# Editing an antibody against a YybH family protein

The target is a YybH family protein from Bacillota: MSNKQAIIDKILKNEKAINERWNAGDYFGFLDCYIDDVTFVDPGIPSMFQSREEVRKKMELKFPYKEFPIVKSEYSNEKVVVSDGEDMAVLTYNLHNYIQGKNGKVLPLPLWHTTEVYQLIQGEWRIIHNHWSFAQVPELMESVQAIFTELAKED

The starting Fv, with VH and VL each numbered sequentially: VH: EVQLVQSGAEVKKPGESLKISCKGSGYKFTAYWIGWVRQMPGKGLEWMGIINVAGSVTRYSPSFQGQVTISADKSISTAYLQWSSLKASDTAMYYCARVRLFFNWIFIPDYWGQGTLVTVSS VL: QSVLTQPPSVSGAPGQRVTISCTGSSSNLGILGFVHWYQQLPGTAPKLLIYGNNVRRSGVPDRFSGSKSGTSASLAITGLQSEDEADYYCQSFDLNIDSIVFGGGTKLTVL

Co-folded model of the target and the binder:
Amino acid sequence: MSNKQAIIDKILKNEKAINERWNAGDYFGFLDCYIDDVTFVDPGIPSMFQSREEVRKKMELKFPYKEFPIVKSEYSNEKVVVSDGEDMAVLTYNLHNYIQGKNGKVLPLPLWHTTEVYQLIQGEWRIIHNHWSFAQVPELMESVQAIFTELAKED
Amino acid sequence: EVQLVQSGAEVKKPGESLKISCKGSGYKFTAYWIGWVRQMPGKGLEWMGIINVAGSVTRYSPSFQGQVTISADKSISTAYLQWSSLKASDTAMYYCARVRLFFNWIFIPDYWGQGTLVTVSS
Amino acid sequence: QSVLTQPPSVSGAPGQRVTISCTGSSSNLGILGFVHWYQQLPGTAPKLLIYGNNVRRSGVPDRFSGSKSGTSASLAITGLQSEDEADYYCQSFDLNIDSIVFGGGTKLTVL
């Protein structure tokens, strides 16, 4: 039990440090935690990537620079489930980032969900799978409502 | 004020090469992308491709892959569209646009150049 | 064949309301899809009017509005004026093509 708590604390600390690197403009530092054949998906990827190199190439295209930096990150619902063998872990949490516009106004981005699957490899916790999605966005709720409206016509 | 100023109109013959330019001012050039749009006479807007000028990473729409070259020189805040061998069917208005990126998959051409008319005739 | 489908033309009298539709698919106007609208006055470059489905750009009159429902989007113009006569384009990003896509354009005629 104490070993599982130490693993939990380390994974959370490392994840928050990676997000701080991202917010400071190191858009590729998060790849340090990935295995070579990591699987990765987010809303902007049309299919699941099967390698760290695919993730790197897509981020080169999409994120070399941003006009609106992330100035604050809020974490919620953090949970790490550690396997009984203490060689696998699953991290889940919500991420609420805030950007700052040119006029200095701070604006919230939509709430993210993430699932990160870790494996202990040669004494280091590495990510073997990462899935990012939105928790809820107005357009998602609108689309679900439209589906139900159409289904009601078939009754 | 954000401006994109394109090079002047061109009259060319088939088989000639051409490089047209798009100069951005009034903003941090490397913080945005530059895209190119073709509009054939009396027709709609066609997306040609985009360049991340900071890293010189390009992507072409499928119908323009291999037909043109998009490039940039960030030291002079300028993007380019280039043909190695023009065809009469390349006669069109060509626009550049500054592109804003949001959420990794949202691309918004928010400021446009005045256009460069390219006429290719024998 | 445009990836996004728009009617070729619409018309209206001054003061009336007109709408311009833009129909896509799940890969471009789905749940996480965003539509943007451009006005191209005769002989001029396109001008961004509305982005992110319904957000008016600064300086665009509030008689222009946008909406998206399902895989379709609409640009509405109320209080139609003669200077609104132009070509209008919708635009999104297609996740499968991995590219910006435009509608075919709609010519608005003010009668």

Every structure and binding effect described here is computed, and none has been measured.

## 1. VL L95Y

What happens when VL L95Y puts an aromatic ring in CDR-L3? The edit is predicted to be damaging, and the start remains the incumbent. Leucine rests against target G44, whereas the tyrosine variant has no reliable pose. Glycine leaves its backbone open to close approach, which may suit leucine better than a long, rigid ring.

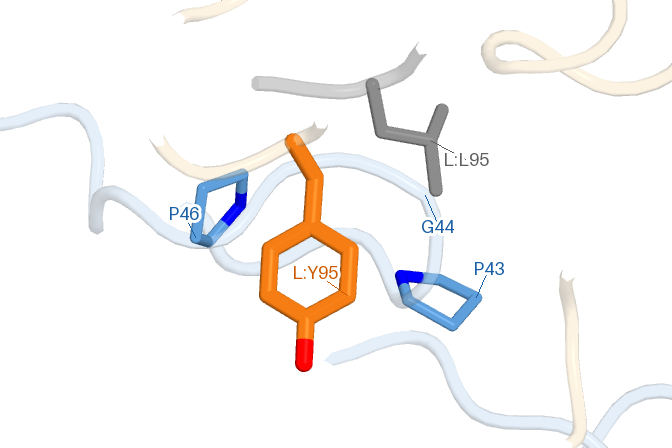
VL L95Y near target P43, G44 and P46, with the old side chain gray, the new one orange and target residues blue. Here and below, any dashes link polar atoms that lie close in one sampled model; a bond that most other predictions lack is treated as absent in the text.

## 2. VH W105K

Can lysine replace the CDR-H3 tryptophan, as in VH W105K? This is predicted to be severely damaging. Tryptophan lies against target P43, G44 and F134, and with lysine no dependable pose emerges. A thin, charged chain is probably a poor cover for this nonpolar patch.

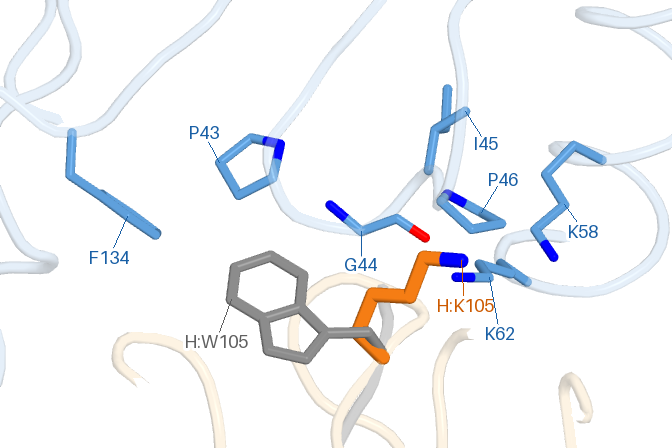
VH W105K laid onto the earlier pose, near target P43, G44, K58, K62 and F134.

## 3. VH W105I

What about a hydrophobic replacement, VH W105I? Severe damage is again predicted. The packing against target P43, G44 and F134 gives way to an uncertain pose. Hydrophobicity alone seems insufficient, since isoleucine lacks tryptophan's reach and flat face.

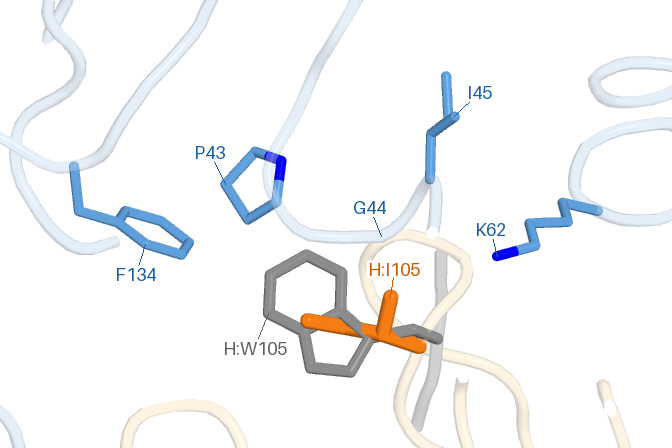
VH W105I laid onto the earlier pose, beside target P43, G44 and F134.

## 4. VH V57L and VH R100N

How do VH V57L in CDR-H2 and VH R100N in CDR-H3 fare together? The pair is predicted to be heavily damaging. In the incumbent, valine touches target L61, and arginine forms a salt bridge with target E67 despite the nearby positive charge of target K102. The variant cannot be placed reliably. Losing the bridge is a plausible cause, but neither edit is tested alone.

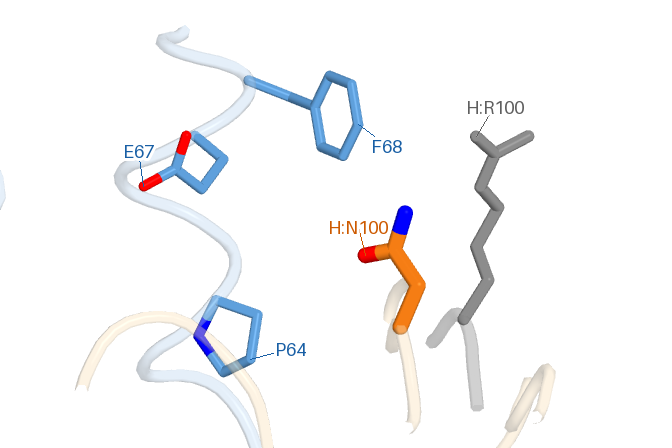
VH R100N with target P64, E67 and F68.

## 5. VH N52I

Does CDR-H2 accept the nonpolar edit VH N52I? It is predicted to be damaging. Asparagine hydrogen bonds to the backbone of target E60, while the isoleucine variant's pose is unresolved. Isoleucine's side chain cannot make that bond, on which this design may depend.

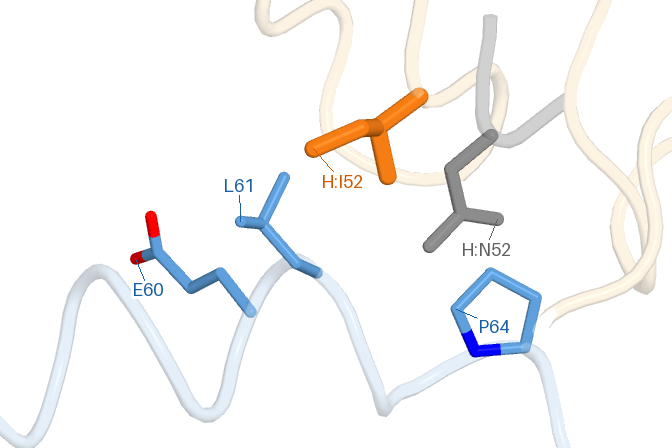
VH N52I beside target E60, L61 and P64.

## 6. VH W105H

Would a smaller ring serve in CDR-H3, through VH W105H? The prediction is that it is severely damaging. No trustworthy pose replaces tryptophan's fit against target P43, G44 and F134. Together with lysine and isoleucine, histidine suggests that this patch needs a side chain both broad and largely nonpolar.

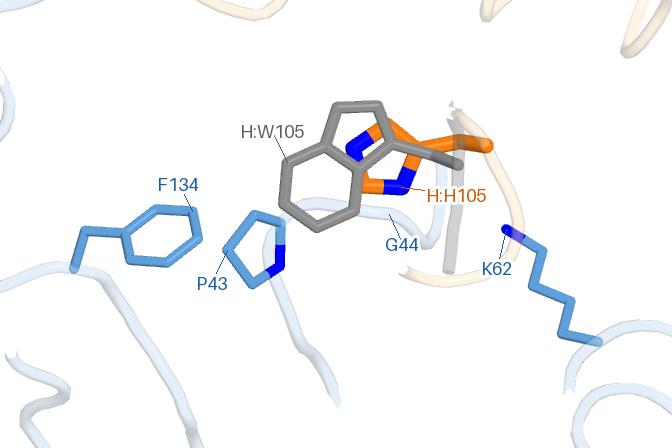
VH W105H laid onto the earlier pose, with target P43, G44, K62 and F134.

## 7. VL I31V

Does removing one carbon from CDR-L1 with VL I31V matter? It is predicted to be advantageous, and this variant becomes the incumbent. Isoleucine has no consistent target contact, but valine meets target V137. Elsewhere, VH W33 loses its packing against target K62. The shorter side chain may let the loop settle against a nonpolar spot on the target helix.

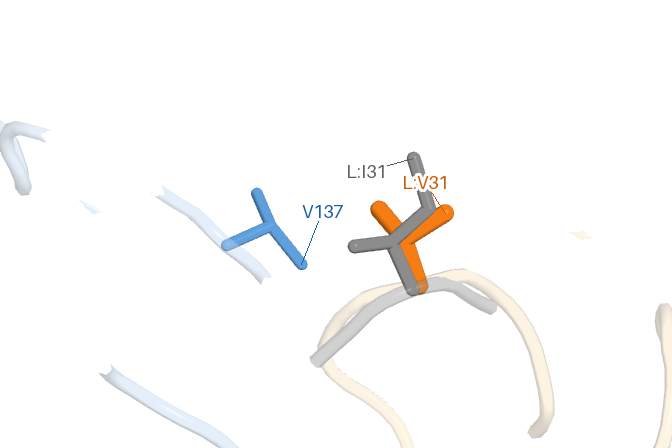
VL I31V near target V137, with the old binder laid onto the new pose.

## 8. VH N52L

What does leucine do in CDR-H2, with VH N52L? Here it is predicted to be strongly damaging. The incumbent's asparagine bonds to the backbone of target E60 and touches target F63, while the variant finds no convincing pose. As with isoleucine, the loop plausibly loses a polar anchor that nothing in this design replaces.

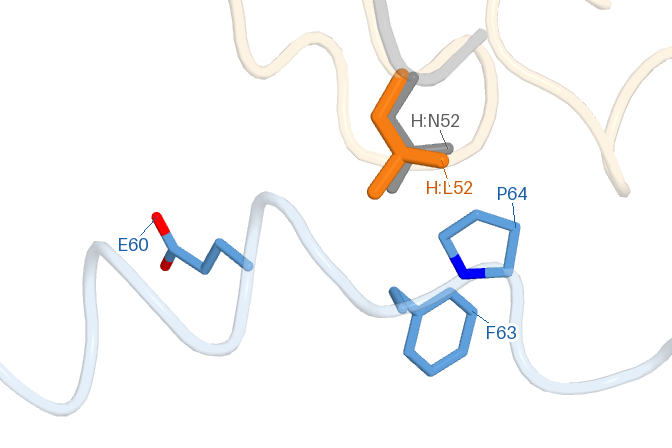
VH N52L with target E60, F63 and P64.

## 9. VH G55N

What if VH G55N adds a side chain to CDR-H2? The edit is predicted to be tolerated, with no clear gain, so the incumbent stands. Glycine makes no persistent contact and asparagine only grazes target E60, apparently too lightly to matter.

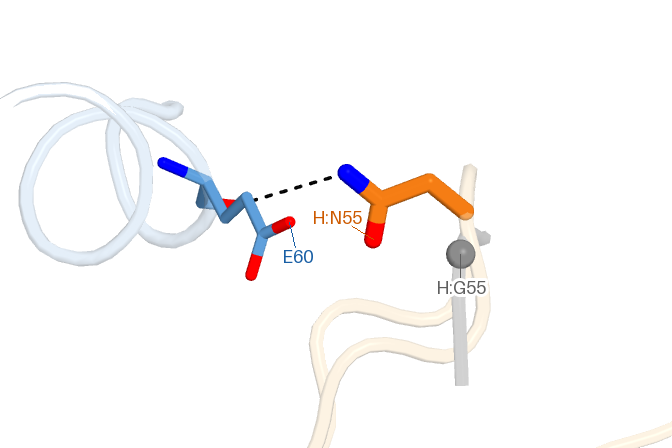
VH G55N near target E60.

## 10. VH R59E

How does a charge reversal in CDR-H2, VH R59E, turn out? It is predicted to be tolerated but is not kept. Arginine skims target K57 and L61, whereas glutamate forms a salt bridge with target K58 and leans on L61. CDR-H3 gains contacts with target K62 and V144, but VH W33 loses target L61 and VH F103 loses target W112. These changes may cancel.

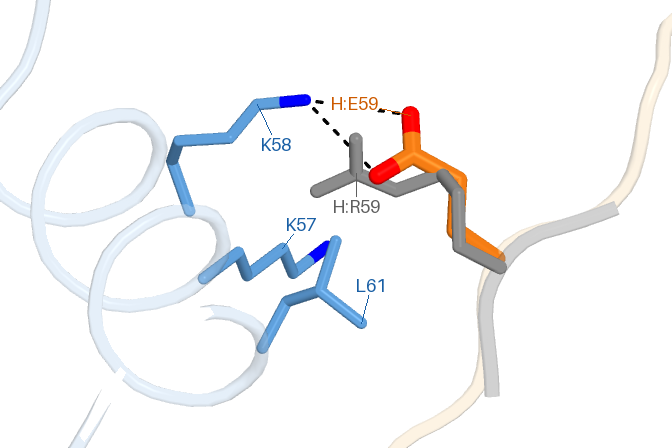
VH R59E with target K57, K58 and L61.

## 11. VH R59K

And if VH R59K preserves the charge? The predicted effect is neutral, leaving the incumbent in place. Lysine sits against target L61, which arginine only brushes, while other contacts come and go in CDR-H1 and CDR-H3. Since both signs are tolerated, charge seems to matter little here.

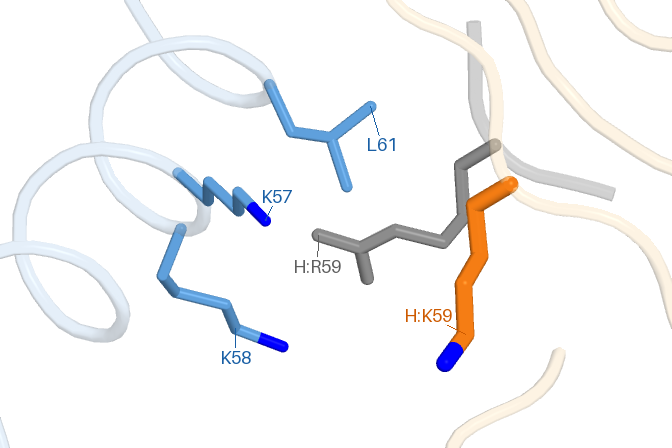
VH R59K with target K57, K58 and L61.

## 12. VH R59E and VL V55H

What comes of combining VH R59E with VL V55H in CDR-L2? The combination is predicted to be damaging. Glutamate again pairs with target K58. Histidine retains valine's contact with target F148 and adds hydrogen bonds to target Q145 and T149. However, VH Y32 loses its hold on target E67, and VH R100 trades a salt bridge with target D155 for one with E154.

Because VH R59E alone is tolerated, suspicion falls on histidine, at least in this pairing. Its local gains may come at the cost of the wider fit.

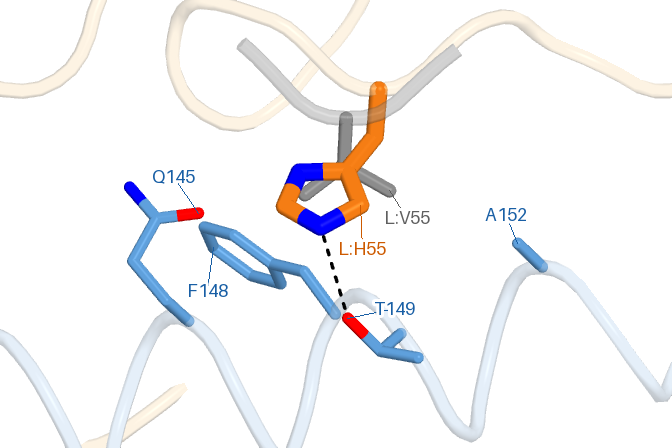
VL V55H beside target Q145, F148, T149 and A152.

## 13. VH W33R and VH G55N

What follows when VH W33R in CDR-H1 accompanies VH G55N? The pair is predicted to be advantageous, and both edits enter the incumbent. Tryptophan rests on target L61, whereas arginine hydrogen bonds to the backbone of target L61, K62 and Y65 and packs against K62. Where glycine had no stable contact, VH N55 bonds to the backbone of target E60 and F63.

A target helix ends here, and its exposed carbonyls probably welcome hydrogen bond donors. VH G55N alone is neutral, so the gain appears to need arginine, though arginine may also need its partner.

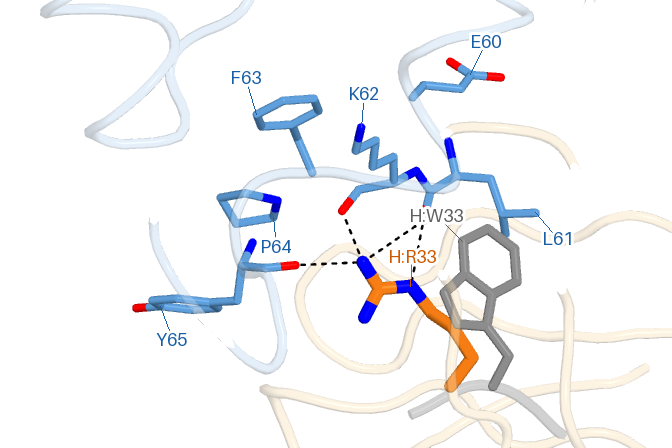
VH W33R alongside target E60 through Y65.

## 14. VH N52L

How does VH N52L fare on this incumbent? Now it is predicted to be advantageous, and it is carried forward. Asparagine's bonds to the backbone of target E60, L61 and F63 give way to leucine packing against target L61, P64 and Y65. VH R33 gains a backbone bond to target P64, while VH N55 loses its bond to target E60.

The same edit is strongly damaging in variant 8. A likely explanation is that VH R33, perhaps helped by VH N55, now anchors the target backbone, freeing VH position 52 to cover nonpolar surface.

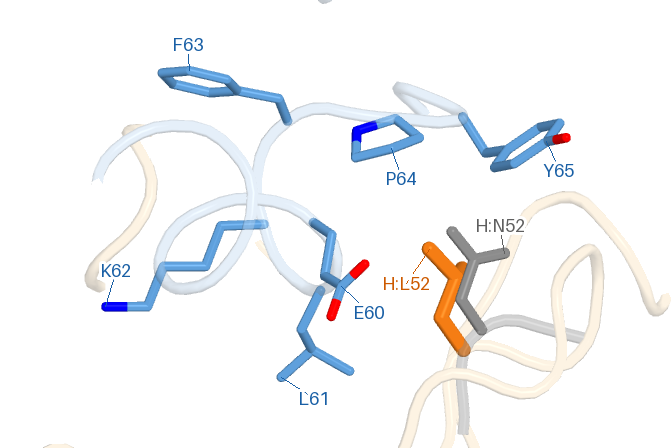
VH N52L among target L61, P64, Y65 and their neighbors.

## 15. VH N104F

Is a similar polar-to-nonpolar edit, VH N104F, useful in CDR-H3? It is predicted to be severely damaging. Asparagine nestles among target M59, K62 and F63 and hydrogen bonds to target K66. Phenylalanine keeps target M59 and K62 and reaches target W22, D42 and W112, but gives up that bond. VH R33's backbone bonds also shift, and VH L52 loses target P64. The ring may crowd the site and disturb its neighbors.

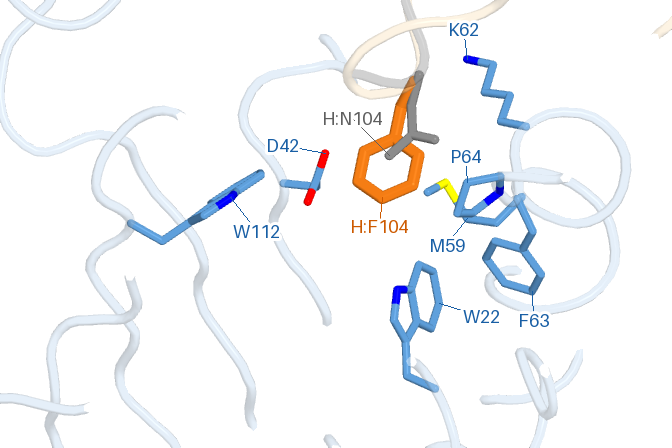
VH N104F with target W22, D42, M59, K62 and W112.

## 16. VL N54K

Does a positive charge in CDR-L2, from VL N54K, change things? It is predicted to be tolerated without benefit, and the incumbent stays. Asparagine's hydrogen bond to target Q145 becomes a packing contact from lysine. The backbone of VL G52 picks up a bond to the same glutamine, which may compensate.

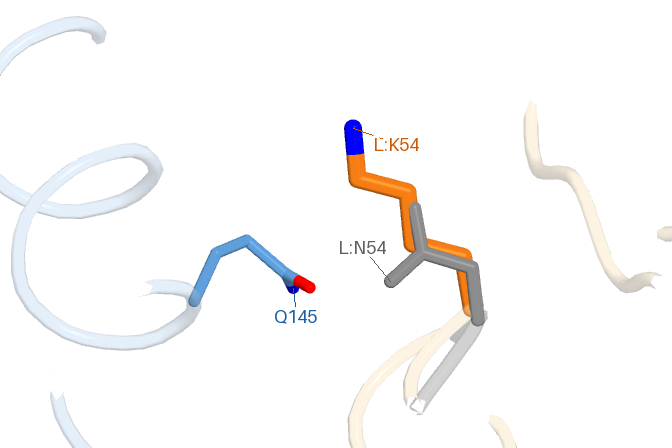
VL N54K beside target Q145.

## 17. VL L32G

What happens when VL L32G removes a CDR-L1 side chain? The edit is predicted to be damaging. Leucine only brushes target G44 and L140, and glycine scarcely reaches target M141. These faint contacts do not explain the result, though glycine might loosen the loop.

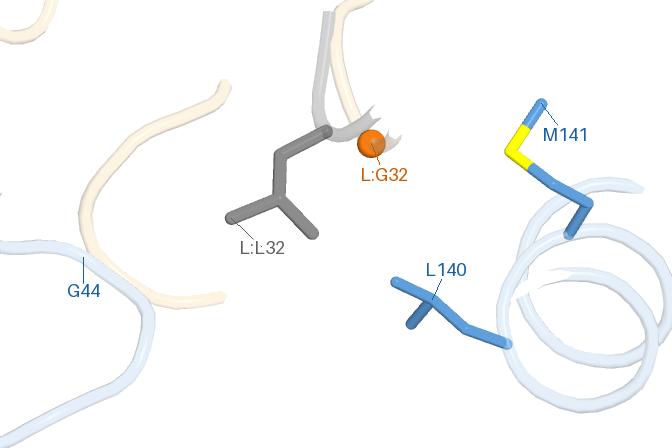
VL L32G near target G44, L140 and M141.

## What the predictions favor

The best design is variant 14, which carries VL I31V, VH W33R, VH G55N and VH N52L. It is predicted to be far better than the start, and its interface is modelled with confidence.

Its sequence: VH: EVQLVQSGAEVKKPGESLKISCKGSGYKFTAYRIGWVRQMPGKGLEWMGIILVANSVTRYSPSFQGQVTISADKSISTAYLQWSSLKASDTAMYYCARVRLFFNWIFIPDYWGQGTLVTVSS VL: QSVLTQPPSVSGAPGQRVTISCTGSSSNLGVLGFVHWYQQLPGTAPKLLIYGNNVRRSGVPDRFSGSKSGTSASLAITGLQSEDEADYYCQSFDLNIDSIVFGGGTKLTVL

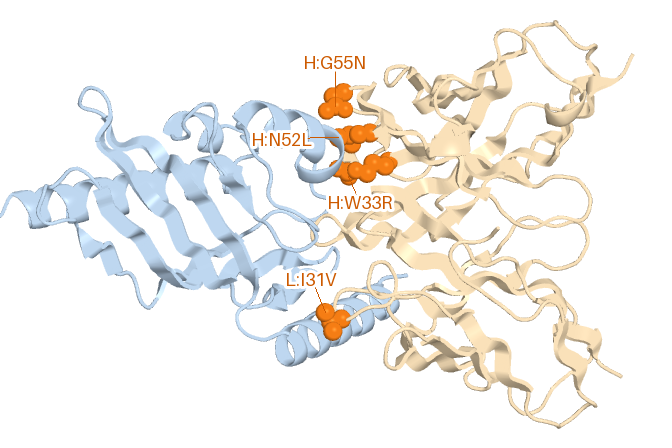
The whole final complex, with the target pale blue, the binder pale orange and side chains that differ from the start as orange spheres.

The predictions favor an aromatic CDR-H3 over the target's nonpolar surfaces. The clearest case is VH W105 against target P43, G44 and F134, where lysine, isoleucine and histidine all cost heavily. VH F102 and F103 cover further surface, including target F148 and P110, though neither is edited.

Around target L61 to Y65, they favor a hydrogen bond donor to the backbone, VH R33, with nonpolar VH L52 and with VH N55 nearby. They also support keeping small, polar VH N104 and, less certainly, positive VH R100 opposite target E67 and D155. In VL, the aliphatic V31, L32, V55 and L95 are preferred over the alternatives tried, while VH position 59 and VL position 54 allow some latitude.

The predictions argue against shrinking VH W105, putting large rings at VH position 104 or VL position 95, and making VH position 52 nonpolar before a neighbor can bond to the target backbone in its place.